Researcher: The target is an anti-sigma F factor antagonist from Clostridia: MLLNTVTMDGSLVVKVKGELDLLTAETFRNLVERELNRGRAQNLILDMEHVSFIDSSGLGVILGRYRRIREQGGTMAIVGVKPHVKRILELAGIMGIIKIYEETDQALADVN

The starting design is a 69-residue minibinder: MPEPSEEEELEERFDDLDKEFFELLEEVQESGNPEEVIERLREFMEKKDLSIFQREFLEALIEILEKKQ

The predicted pose of the binder on its target:
């Protein structure tokens, strides 16, 4: 799993490449928490364009970040979900909790 | 001829606990009673040996449902 981050206009953009699962969830959680603790971002945008697989642990780490963002008064969004990953998000009910966009610019405009 | 779809192969990577987890979530999405959903989520958390991340998911979901009441 590869992670890239950038802060843009008060939003932390996290790009994930690979799998979000039991083996990678802690690394993802620790990185995102570290970046959020710098206090530079109120919002979180999760770019999943290059995510190839997600399981229940990956979903847990995502919703855990949603909770953290909501508690600090921010907004969380997801971007670029591939069809097979989208099906897993739908099964978990994520669509009713976190808004999904096709592109990062759309999410940035909506969370600000 | 044609191989199974990528979706079918990826879903086969789920273990039994993942399957139970997703079955629970599908069932509760069809329920219109938040208190009943919260009870089922808590019962699942008590009876199953969940990872910390699976537990985080269900705890977050319960909080969301409690705020909608």
């Amino acid at each position: 799993m590869l992670l890239n981050t950038v802060t843009m206009d008060g939003s932390l953009v996290v790009k994930v490449k690979g799998e979000l699962d039991l083996l990678t969830a802690e690394t993802f959680r620790n990185l995102v928490e570290r970046e959020l603790n710098r206090g530079r971002a109120q919002n979180l945008i999760l770019d999943m364009e290059h995510v190839s697989f997600i399981d229940s642990s990956g979903l847990g780490v995502i919703l855990g970040r949603y909770r953290r963002i909501r508690e600090q008064g921010g907004t969380m969004a997801i971007v670029g979900v591939k069809p097979h990953v989208k099906r897993i998000l739908e099964l978990a009910g994520i669509m009713g909790i976190i808004k999904i966009y096709e592109e990062t610019d759309q999410a940035l405009a909506d969370v600000n | 001829m044609p191989e199974p779809s990528e979706e079918e192969e990826l879903e086969e990577r789920f273990d039994d606990l993942d399957k139970e987890f997703f079955e629970l979530l599908e069932e509760v999405q069809e329920s219109g009673n938040p208190e009943e959903v919260i009870e089922r989520l808590r019962e699942f958390m008590e009876k199953k040996d969940l990872s910390i991340f699976q537990r985080e998911f269900l705890e977050a979901l319960i909080e969301i449902l409690e705020k909608k009441q």

How does it sit?

Modeller: All structures and binding effects here are computed predictions, with no laboratory measurement behind them. Binder helix 1 lies against target E19, F53 and H84. From helix 2, binder D18 hydrogen-bonds to target S56, while F22 rests on target S56, L59 and I88. Helix 4 runs along the target helix spanning S56 to R70, placing F57 against target L59, G60, L63, A92 and I94.

Researcher: The first trial pairs R13Y with Q29V. Is that neutral for binding?

Modeller: No, it is predicted to be very detrimental, and no reliable pose emerges. Binder R13, in helix 1, forms a salt bridge with target E19, and Q29, in helix 2, hydrogen-bonds to the backbone of target L91. Tyrosine lacks the charge and valine the polar group, so either loss could matter. The starting design remains the template.

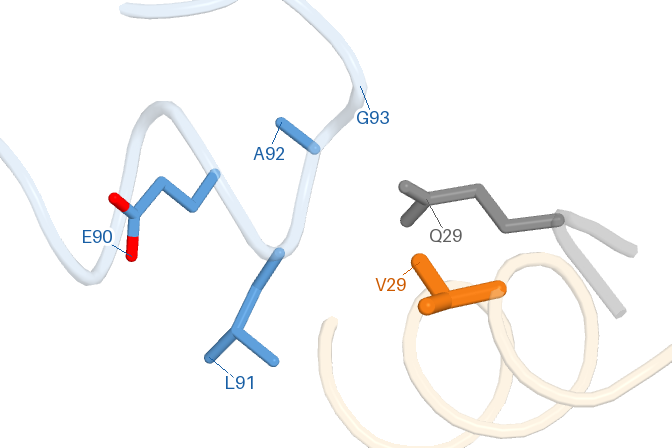
Q29V near target L91 and G93, with the old side chain gray, the new one orange and target residues blue. Each close-up shows one of several predicted models, with close polar atoms joined by dashes; the text follows the consensus of the predictions, so the two can differ.

Researcher: Does F22V weaken or strengthen the grip?

Modeller: It greatly weakens the predicted grip, leaving the binder without a convincing placement. Valine is hydrophobic but much smaller than phenylalanine, and probably cannot span target S56, L59 and I88.

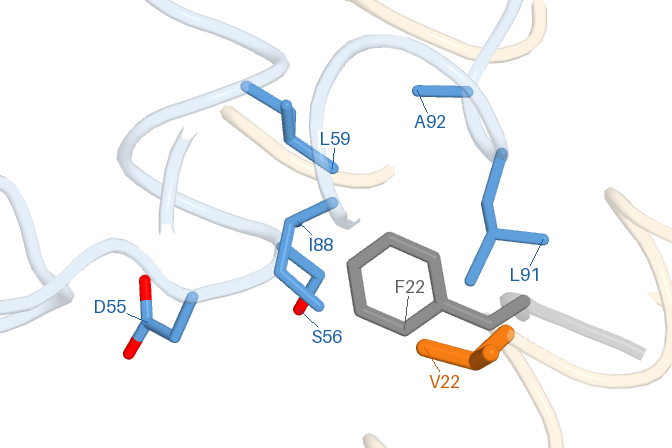
F22V beside target S56, L59 and I88.

Researcher: How does E56D change affinity?

Modeller: It lowers the predicted affinity. Binder E56, in helix 4, forms a salt bridge with target R65, whereas aspartate only grazes target R29 and R67. The charge is the same, but a side chain one carbon shorter apparently falls short.

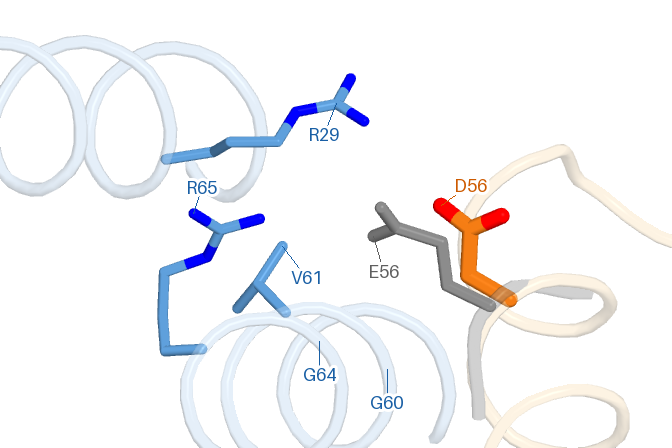
E56D with target R29, G64 and R65.

Researcher: Is the F22W variant tighter or looser than the template?

Modeller: Much looser in the prediction, with no trustworthy pose. Tryptophan keeps an aromatic ring, but its extra bulk may not fit against target L59 and I88. Since valine also fares badly, shape seems to matter here.

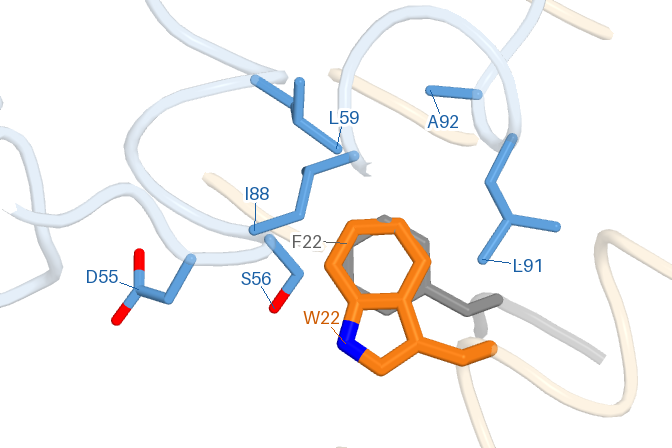
F22W next to target L59, I88 and L91.

Researcher: Is binding preserved with D18Y and E63Y together?

Modeller: No, predicted binding falls sharply and the pose is uncertain. Binder D18 hydrogen-bonds to both the side chain and backbone of target S56, and E63, in helix 4, pairs with target R67. Tyrosines remove charge repulsion near target D55 and E71, but probably cannot reproduce those bonds. The two effects cannot be separated.

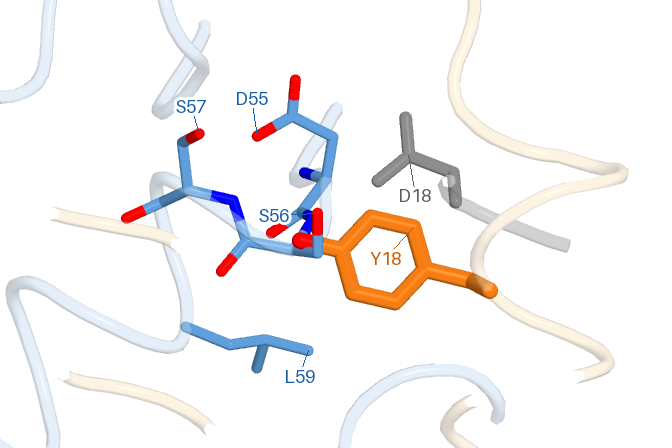
D18Y near target D55 and S56, with the variant laid onto the earlier design's pose.

Researcher: Is binding gained or reduced with F22I?

Modeller: Heavily reduced, as modelled, again without a dependable pose. Isoleucine is larger than valine, but still branched and without a flat face. All three replacements suggest that the patch around target L59 and I88 suits phenylalanine's particular size and shape.

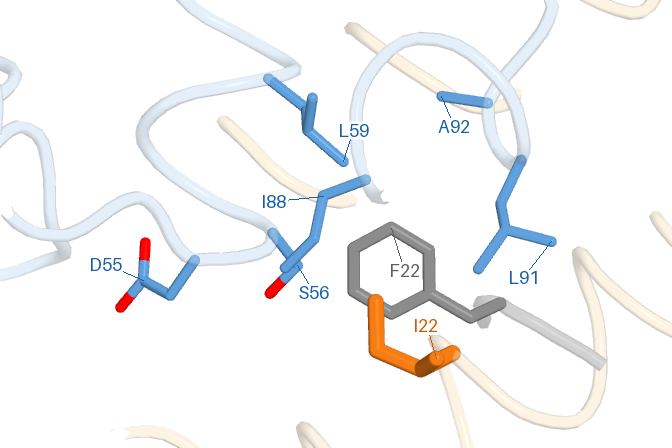
F22I alongside target S56, L59 and I88.

Researcher: Is the combination of L10Q and K67E neutral?

Modeller: No, it is predicted to be beneficial, and both substitutions enter the template. In helix 1, L10 packs against target F53 and H84. Glutamine keeps the F53 contact, trades H84 for I88 and hydrogen-bonds to the backbone of target I54. Nearby, binder E6 and E7 pick up target H84 and R87. In helix 4, K67E turns a like-charge encounter with target R70 into a salt bridge. Either substitution could supply the gain.

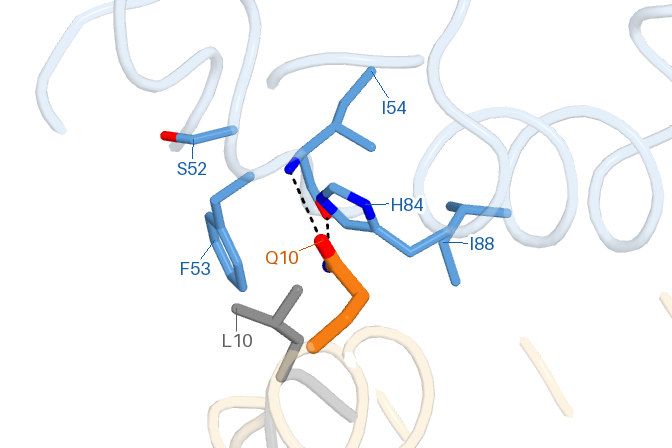
L10Q among target F53, I54, H84 and I88.

Researcher: Do D18N and L25D together strengthen or weaken the grip?

Modeller: They weaken it severely in the prediction, and no credible pose remains. Asparagine can still hydrogen-bond, but may hold target S56 less well than aspartate. L25D, also in helix 2, puts a charge where leucine covers the nonpolar target A92, which is probably costly. The blame could lie with either.

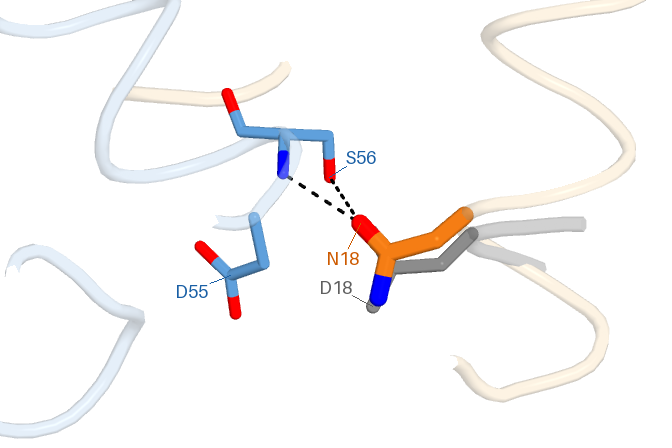
D18N close to target D55 and S56.

Researcher: What do E26L and E67N do to affinity?

Modeller: They lower the computed affinity. Binder position 26, in helix 2, touches target L91 as either glutamate or leucine. Asparagine at 67, shorter and uncharged, loses the salt bridge to target R70 and finds no lasting partner. That is the likelier cause, though it is not tested alone.

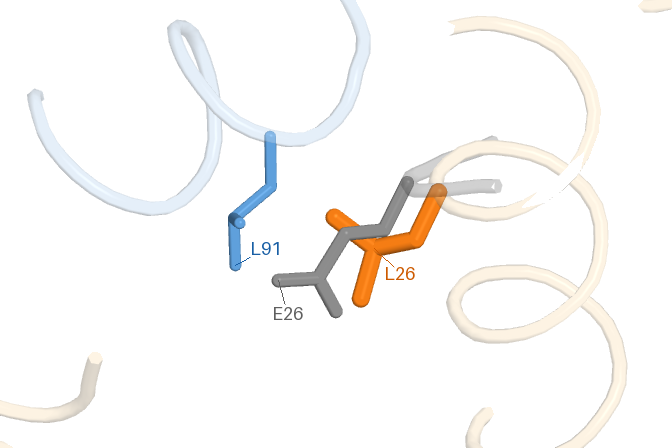
E26L against target L91.

Researcher: Does E56Q make a tighter or a looser binder?

Modeller: Looser, by prediction. In this template, binder E56 lies against target G64 and pairs with R65. Glutamine only brushes the nearby target residues, and binder F57 loses touch with target I94. Aspartate keeps the charge and glutamine the length, yet both do worse, so the position seems to need both properties.

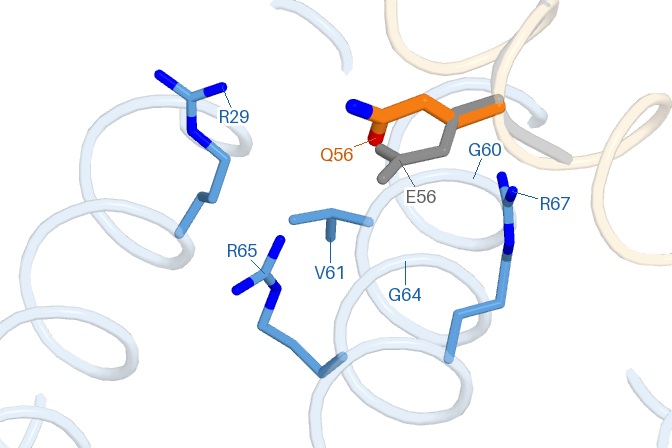
E56Q among target R29, G64, R65 and R67.

Researcher: Is binding preserved with E11D plus F53L?

Modeller: No, it is predicted to be reduced. In helix 1, aspartate keeps binder E11's salt bridge to target R87. In helix 4, leucine keeps binder F53's contacts with target A25, S57 and V61, but loses target E26. Hydrogen bonds from binder E6 to target H84 and binder S51 to target S57 disappear, and binder E56 switches from target R65 to R29. The smaller side chains may let the binder shift, but neither is isolated.

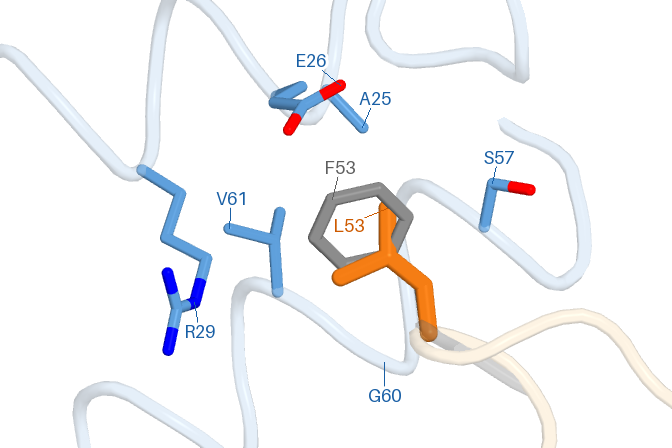
F53L facing target A25, E26, S57 and V61.

Researcher: Is binding gained or reduced with A60V?

Modeller: Gained, in the prediction, so V60 joins the template. This helix 4 position touches target L63 and R67 both before and after. With no new partner to explain the gain, my inference is that two extra methyl groups fill the space against the leucine and the arginine's hydrocarbon stem more snugly.

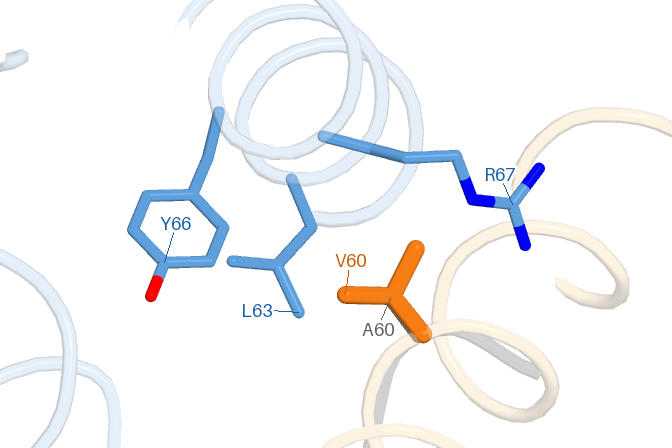
A60V with target L63, Y66 and R67.

Researcher: Is E7H a neutral substitution?

Modeller: Yes, predicted binding is about the same, and the template stays. Binder E7, in helix 1, leans on target H84 and R87, while histidine makes no persistent contact. Those contacts apparently contribute little.

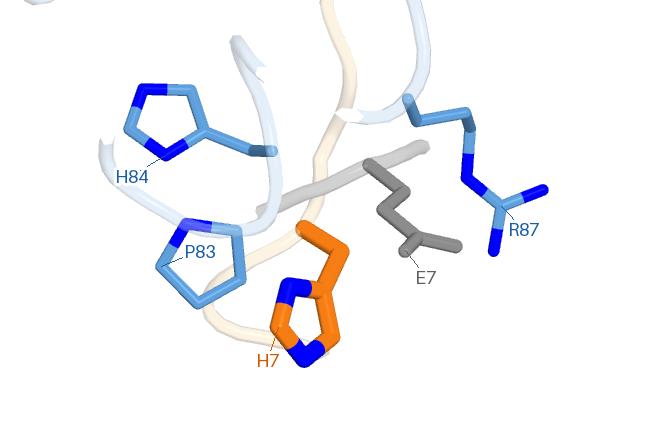
E7H near target P83, H84 and R87.

Researcher: Do E26I and Q54E together weaken or strengthen the grip?

Modeller: Neither, the modelled grip is essentially unchanged, and they are not carried forward. Isoleucine still touches target L91. At the start of helix 4, glutamate keeps binder Q54's packing and hydrogen bond with target S56, plausibly because both side chains offer an oxygen at the same reach.

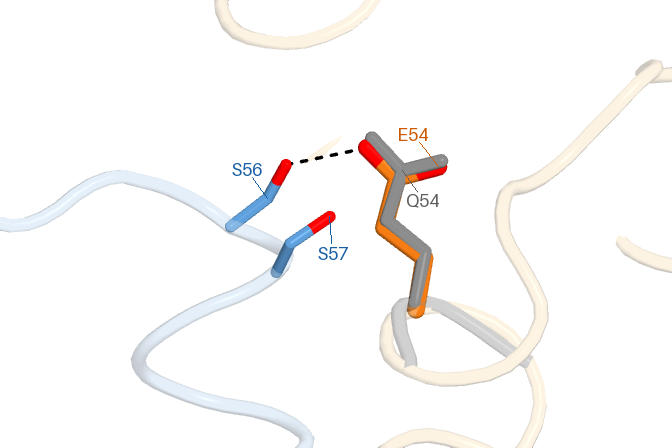
Q54E beside target S56 and S57.

Researcher: How does V60P affect affinity?

Modeller: It lowers the predicted affinity a great deal. Proline loses target L63 and scarcely reaches R67. Binder F57 loses target G60 and I94, and binder E56 loses target G64. New contacts from helix 2 to target D55 and L91 do not compensate. Proline lacks the backbone hydrogen that a helix needs, so it probably distorts helix 4.

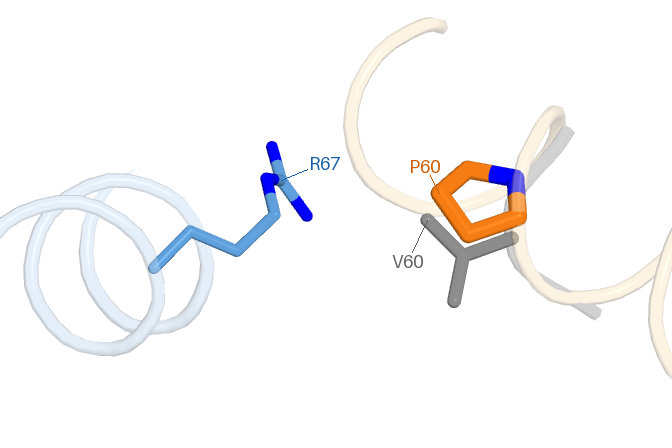
V60P near target R67, with the old binder laid onto the new pose.

Researcher: Is the E6L variant tighter or looser?

Modeller: Neither, its computed affinity roughly matches that of the template, which is kept. Glutamate and leucine both rest on target H84, so this helix 1 position seems not to depend on charge.

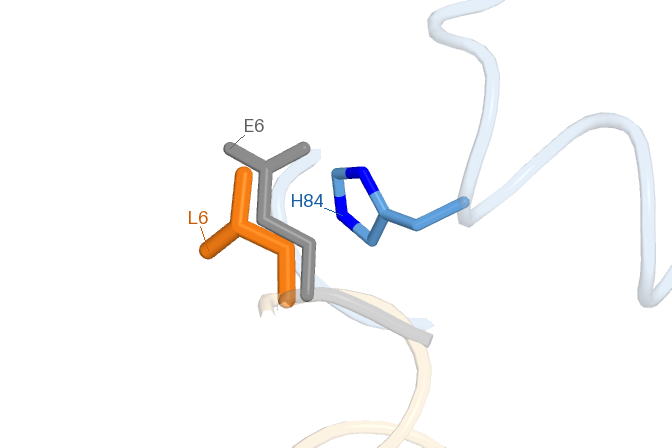
E6L against target H84.

Researcher: Is binding preserved when E26I is paired with R40M?

Modeller: Yes, essentially preserved in the prediction, so the template stands. Isoleucine again touches target L91, and binder position 40, in helix 3, has no stable target contact as arginine or methionine. Binder E56 gains a salt bridge to target R67, and V60 reaches target Y66, without a clear benefit.

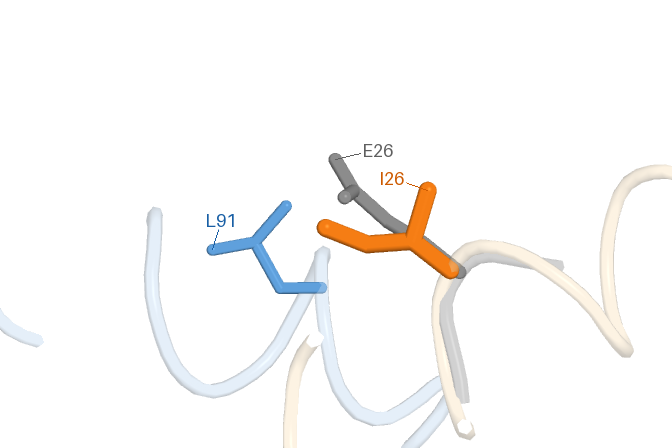
E26I next to target L91.

Researcher: Which design is best overall?

Modeller: The template carrying L10Q, A60V and K67E, which has a confidently modelled interface and is predicted to bind far better than the start: MPEPSEEEEQEERFDDLDKEFFELLEEVQESGNPEEVIERLREFMEKKDLSIFQREFLEVLIEILEEKQ

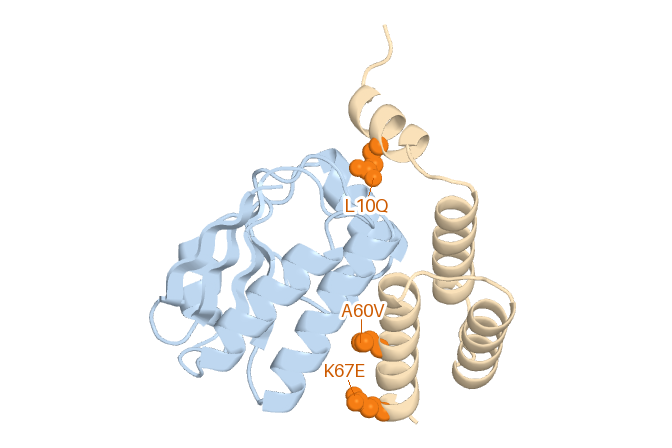
The final complex, with the target pale blue, the binder pale orange and side chains that differ from the start as orange spheres.

Researcher: What does this target want from a binder?

Modeller: The predictions favor a well-fitted hydrophobic centre: binder F22 against target L59 and I88, and V60 against target L63 and R67. Binder F14 and F57 also pack extensively, though neither is varied. Along helix 4 they favor glutamates facing the target's arginines, most clearly at 56, although its salt bridge to target R65 is absent from the final model.

Evidence from paired substitutions supports Q10 bonding to the backbone of target I54, and E67 and E63 pairing with target R70 and R67. With the same caution, it favors keeping binder R13, D18, L25, Q29 and F53. Binder positions 6, 7, 26, 40 and 54 look more tolerant. The predictions argue against smaller or bulkier side chains at 22, shortening or neutralizing E56, and proline at 60 within helix 4.